The target was large ribosomal subunit protein uL23 from Bacillota.

Target sequence: MSARDIIVRPLVTEKTMKLQDSFNKVTFEVAKNANKVSVAQAIKEIYNIKVEGVNIVNVHPKKKRMGRYEGTTSAYKKAIVTLPEGASIDIFNSEK

Starting minibinder sequence: GFEEIEKEFFFFAEEFFDFVENVIIDIEKGPDEDTEDNIKVALEYFEHYLEMKAEYLEAKAAQ

The predicted pose of the binder on its target:
Amino acid sequence: MSARDIIVRPLVTEKTMKLQDSFNKVTFEVAKNANKVSVAQAIKEIYNIKVEGVNIVNVHPKKKRMGRYEGTTSAYKKAIVTLPEGASIDIFNSEK
Amino acid sequence: GFEEIEKEFFFFAEEFFDFVENVIIDIEKGPDEDTEDNIKVALEYFEHYLEMKAEYLEAKAAQ
């Protein structure tokens, strides 16, 4: 399973950017079969960064009301990756 | 400014409570190899939440 199969996409929102600012953590959506080791290896392969840590969290579906219709948000797995001091990933570094 | 302090506090608070909710659901379905580390992160976030809450309340009182 390739690194690109493990790392689905970066999660860049106002909430996740706050984690970066406060804790030097970046967040990715990852494959459902991903674990700490596979995510760490994927980040090393893609970004050439040896991460300080990885926290795997299952994001569970939530009921959401859209006017007269009720829907459910998607479940997915995310990885919260702690970067070493001085490391960065360009897609999380917005110009300010 | 107060508006920025308020915004940052509520953004982090929302992320913190969402994170805790998902960790609790995972524990209820069965603790696994990630549970201990996720609890440690939840405690780290909680400490930061309390710091931001204190800053928010102080700034709000000064309005």

All structures and outcomes described here came from computation, and none was measured experimentally.

The first design, E21V/N22W/K29L, was predicted to bind much more weakly than the starting sequence. Binder Asn22 had rested against target Asn58 and hydrogen-bonded to the His60 backbone, binder Lys29 had touched the same histidine, and binder Glu21 had only grazed target Lys62. The variant could not be placed reliably, possibly because tryptophan was too bulky for this polar site.

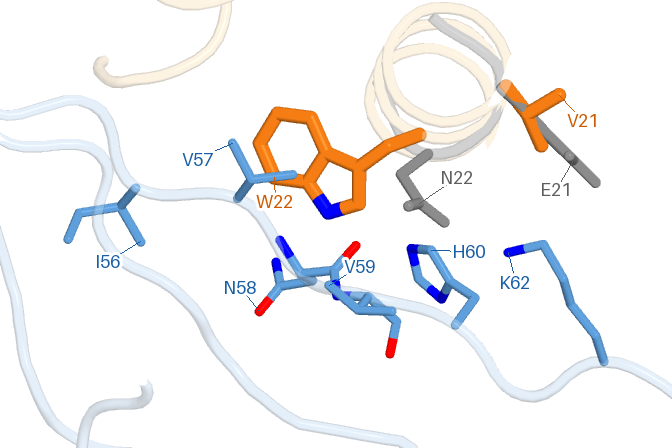
N22W and E21V are overlaid on the earlier pose, with old side chains in gray, new ones in orange, and target residues including Asn58, His60 and Lys62 in blue. In every panel, a dashed line is a polar contact in that particular model; some don't hold up in repeat predictions, and the text doesn't count them.

With E8D/Y45D, computed binding went down sharply. In the parent sequence, Glu8 formed a salt bridge with target Lys18, and Tyr45 lay against target Leu19, Phe23 and Lys25. No dependable complex emerged, but exchanging an aromatic ring for a small carboxylate on that largely nonpolar patch seemed the likelier cause.

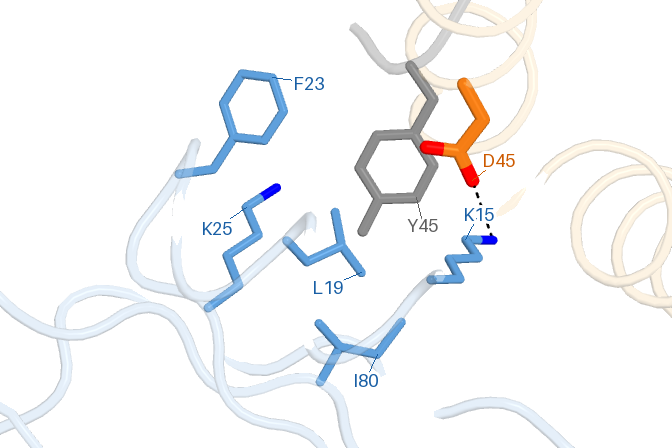
Y45D is shown with target Leu19, Phe23 and Lys25.

E14F/V41I/M52H was predicted to be strongly deleterious. Phenylalanine removed the charge that had paired binder Glu14 with target Lys15, whereas binder Val41 and Met52 had scarcely reached target Asn55 and Lys18, respectively. The binding mode became uncertain, and the loss could not be assigned to one substitution.

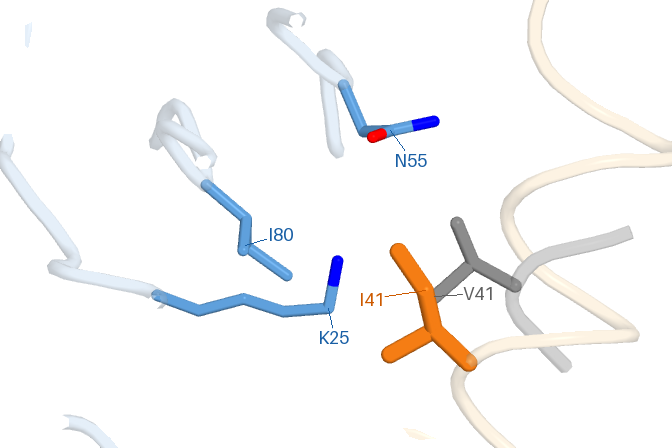
V41I is shown with target Lys25, Asn55 and Ile80.

The N22G/D26H pair was predicted to be highly damaging. Both original binder residues had contacted target Asn58 and His60, with Asp26 hydrogen-bonding to each. Glycine offered no side chain and may have loosened the helix, while histidine replaced an acid with a larger ring. Either could explain why no convincing pose was found.

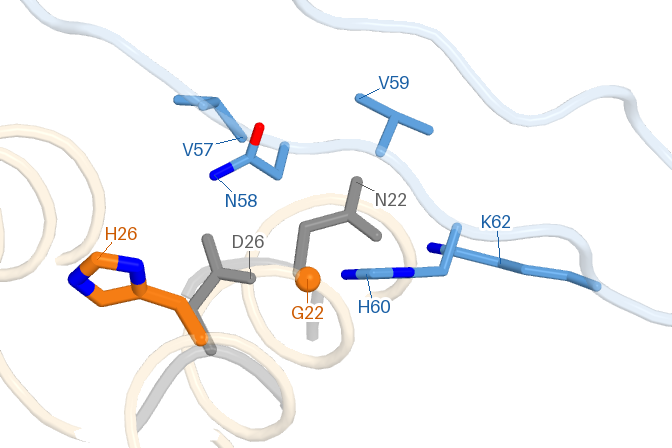
N22G and D26H are shown with target Asn58, Val59 and His60.

Computed binding fell steeply for N38M/E44Y/H48N. Binder Asn38 had hydrogen-bonded to target Asn55 and the Ile56 backbone, a role that methionine was poorly equipped to fill. Binder Glu44 and His48 had both touched target Phe23, and His48 had also bonded to target Ser22. Without a trustworthy model of the variant, these effects could not be separated.

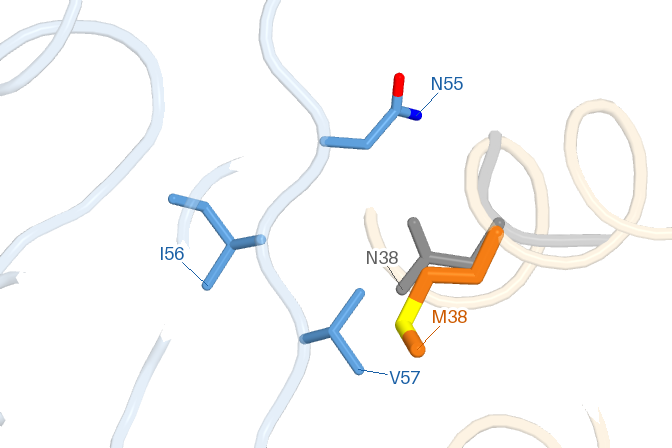
N38M is overlaid on the earlier pose beside target Asn55, Ile56 and Val57.

D34Y/E58A was predicted to be neutral and was not kept. Binder Tyr34 lay against target Lys36 and Ile56 as the aspartate had, but gave up the salt bridge to Lys36. Binder position 58 made no lasting contact in either form. The bridge therefore appeared dispensable, or its loss was offset by small shifts elsewhere.

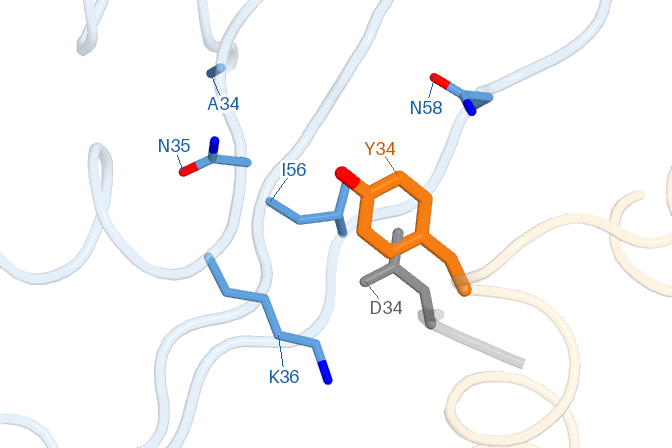
D34Y is shown with target Lys36 and Ile56.

The design carrying E8D/N22D/V41L was predicted to bind more tightly and became the parent sequence. Binder Asp22 preserved the hydrogen bond to the target His60 backbone and added contact with Val59 and a salt bridge to Lys62, which binder Asp18 relinquished. The longer Leu41 reached target Lys25 and Asn55, while binder Asp8 still paired with target Lys18. New salt bridges also joined binder Lys7 to target Glu14 and binder Glu14 to target Lys64. A compact acid beside the basic loop and fuller packing against the strands may both have helped.

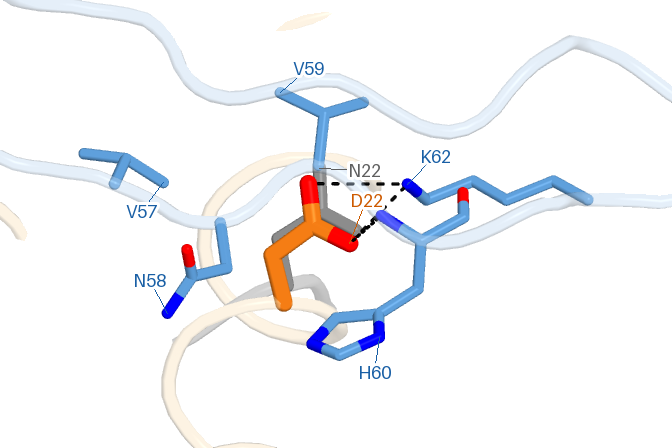
N22D is shown with target Val59, His60 and Lys62.

Against this new parent, D22N/K29S/L41T was predicted to bind more weakly. Binder Asn22 kept the backbone hydrogen bond to target His60 but lost the Lys62 salt bridge and the Val59 contact. Binder Thr41 gained a hydrogen bond to target Asn55 yet no longer reached Lys25, and binder position 29 had little contact to lose. The result supported the value of Asp22, Leu41 or both.

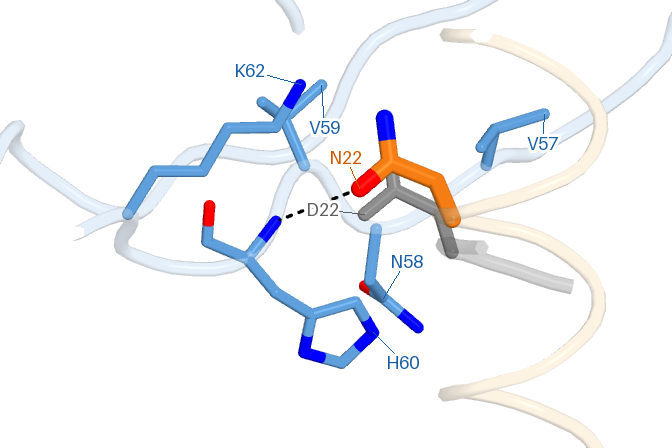
D22N is shown with target Val59, His60 and Lys62.

E21D/E33Q/N38K was predicted to be deleterious. Binder Lys38 lost the hydrogen bonds to target Asn55 and Ile56 and merely brushed that strand. The shorter Asp21 lost hold of target Lys62, and Gln33 lacked its predecessor's backbone hydrogen bond to target Lys36. The added net positive charge may also have suited this lysine-rich surface poorly.

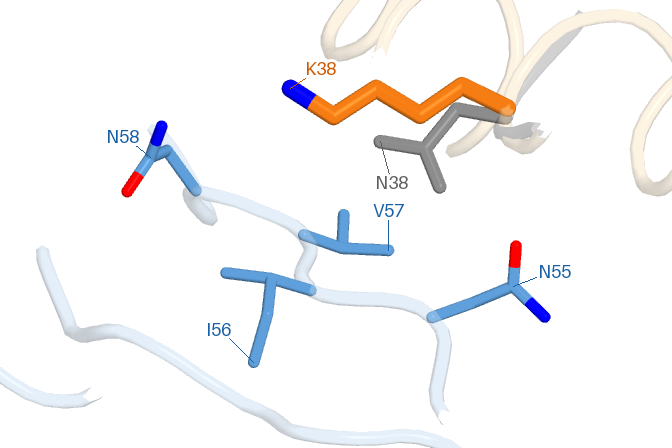
N38K is shown with target Asn55, Ile56 and Asn58.

For D22Q/N38H, computed binding went down by a wide margin. Both substitutions replaced short binder residues that had hydrogen-bonded to the target backbone, Asp22 at His60 and Asn38 at Ile56. No reliable pose remained, perhaps because larger side chains could not reproduce the spacing those bonds required.

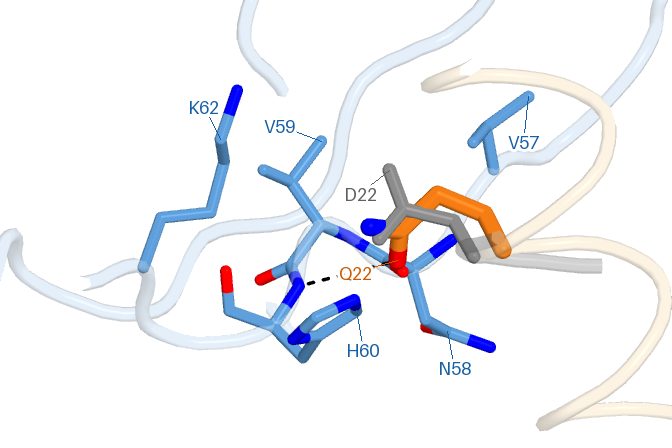
D22Q is shown with target Asn58, His60 and Lys62.

The combination F12D/E14Y/Y45W was predicted to be damaging. Binder Phe12 had covered target Leu19 and Phe23, whereas Asp12 engaged neither, and Trp45 retained Leu19 but lost Phe23. Binder Tyr14 traded salt bridges with target Lys15 and Lys64 for a hydrogen bond to Lys64. Nonpolar coverage and charge pairing thus declined together, and either could have mattered.

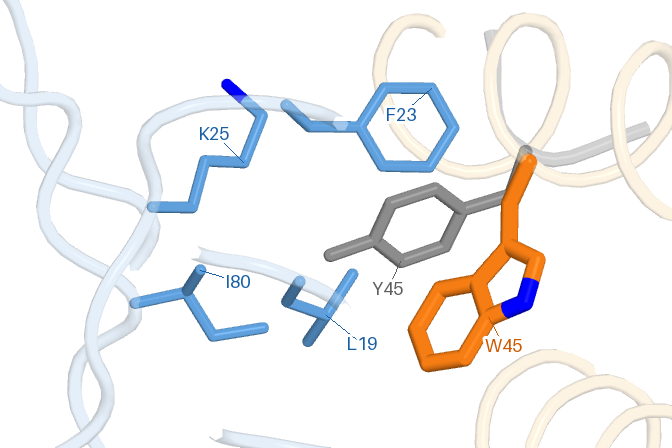
Y45W is shown with target Leu19, Phe23 and Lys25.

K7R/F11L/I27L was predicted to be advantageous, and all three substitutions were carried forward. Binder Arg7 maintained the salt bridge to target Glu14, Leu11 rested on that glutamate as phenylalanine had, and binder position 27 still made no steady contact. These essentially unchanged contacts did not explain the gain.

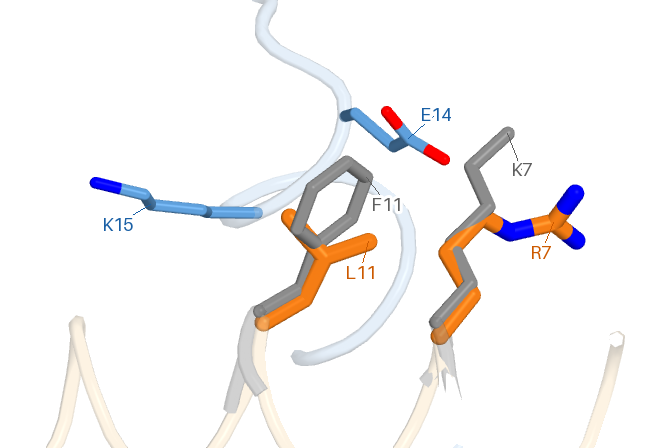
F11L and K7R are shown with target Glu14 and Lys15.

Computed binding went down with E14D/D18E/K40P. Shortening binder Glu14 removed its salt bridges to target Lys15 and Lys64, while lengthening binder Asp18 moved its bridge from Lys64 to Lys62, suggesting that reach mattered as well as charge. Binder Pro40 did not engage the target, but it may have distorted the second helix, where nearby contacts shifted.

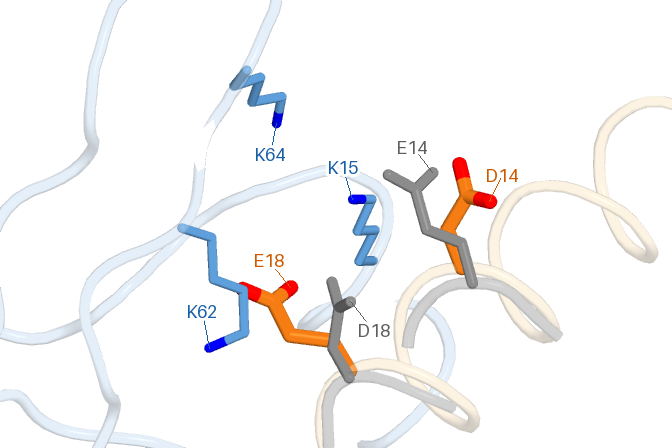
D18E and E14D are shown with target Lys15, Lys62 and Lys64.

F19L/K60L was predicted to be beneficial and entered the parent sequence. Binder Leu19 sat against target Val57, as Phe19 had, and binder position 60 stayed out of the interface. Elsewhere, binder Arg7 gained packing against target Glu14, while binder Asp26 let go of target Asn58. The contacts offered no clear reason for the improvement.

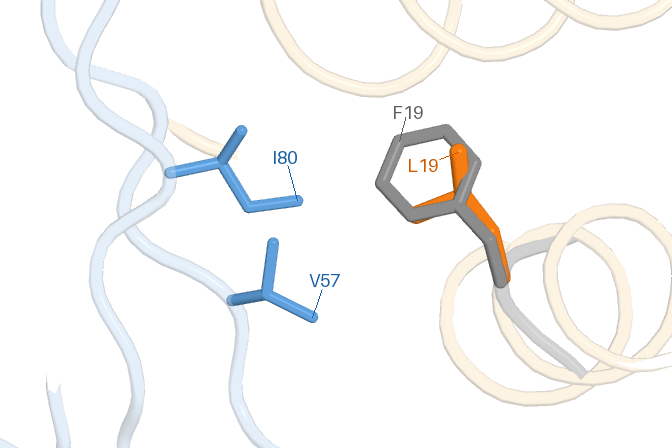
F19L is shown with target Val57 and Ile80.

The D34Y/Y45D design was predicted to bind far more weakly. Binder Tyr34 kept contact with target Ile56 and added Lys36, but Asp45 abandoned target Phe23 and Lys25. Neighboring binder residues suffered too, with Glu44 leaving Phe23, Leu41 leaving Lys25 and Asn38 losing its bond to target Asn55. Since D34Y had been tolerated in an earlier background, Y45D was the probable cause.

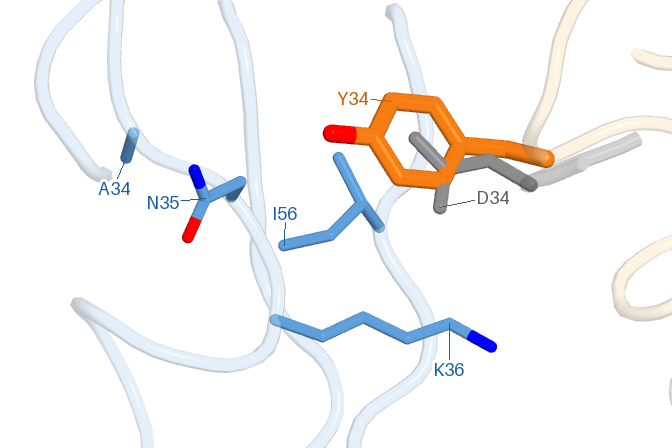
D34Y is shown with target Asn35, Lys36 and Ile56.

D22N/K40A/Y45I was predicted to be severely deleterious. Binder Asn22 hydrogen-bonded to the target backbone at Asn58 and His60 but lost the salt bridge with Lys62. Binder Ile45 touched target Leu19 and Phe23, where tyrosine had spanned Phe23 and Lys25, and Ala40 remained out of contact. The missing charge, the missing ring or both plausibly accounted for the drop.

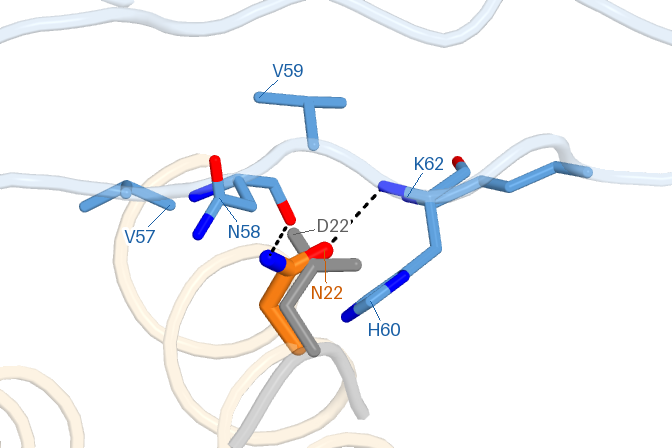
D22N is shown with target Val57, Asn58, His60 and Lys62.

The best design overall combined K7R/E8D/F11L/F19L/N22D/I27L/V41L/K60L. It had a confidently modelled interface and was predicted to bind far more tightly than the starting minibinder.

Final sequence: GFEEIERDFFLFAEEFFDLVEDVIIDLEKGPDEDTEDNIKLALEYFEHYLEMKAEYLEALAAQ

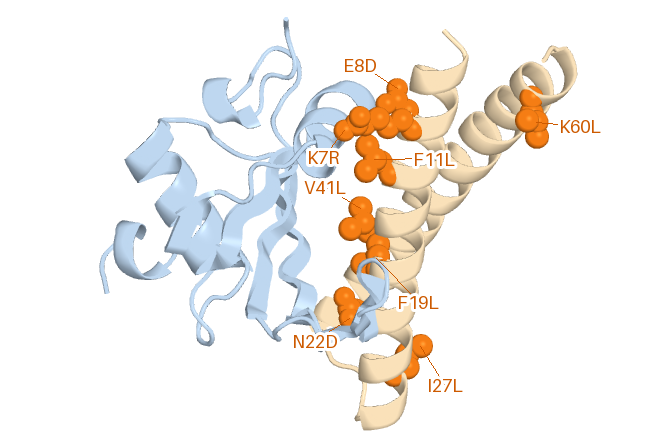
The final complex is shown with the target in pale blue, the binder in pale orange and the substituted side chains as orange spheres.

The predictions favored a binder that met the target's lysines with well-placed acids: Asp8 for Lys18, Glu14 and Asp18 for Lys64, Glu15 for Lys78, Asp22 for Lys62, Asp37 for Lys36 and Glu44 for Lys25. Target Glu14 was served by a basic residue at binder position 7. They also favored short polar side chains against the target backbone, with binder Asp22 at His60 and Asn38 at Ile56. Nonpolar contact came from binder Phe12 and Tyr45 around target Phe23, supported by leucines at binder positions 11, 19 and 41. Designs fared worse in the predictions when they put an acid at binder position 12 or 45, otherwise replaced Tyr45 or Asn38, enlarged or neutralized position 22, shortened or neutralized Glu14, or placed proline in the second helix. Because every design changed several residues, these preferences for individual positions remained inferences.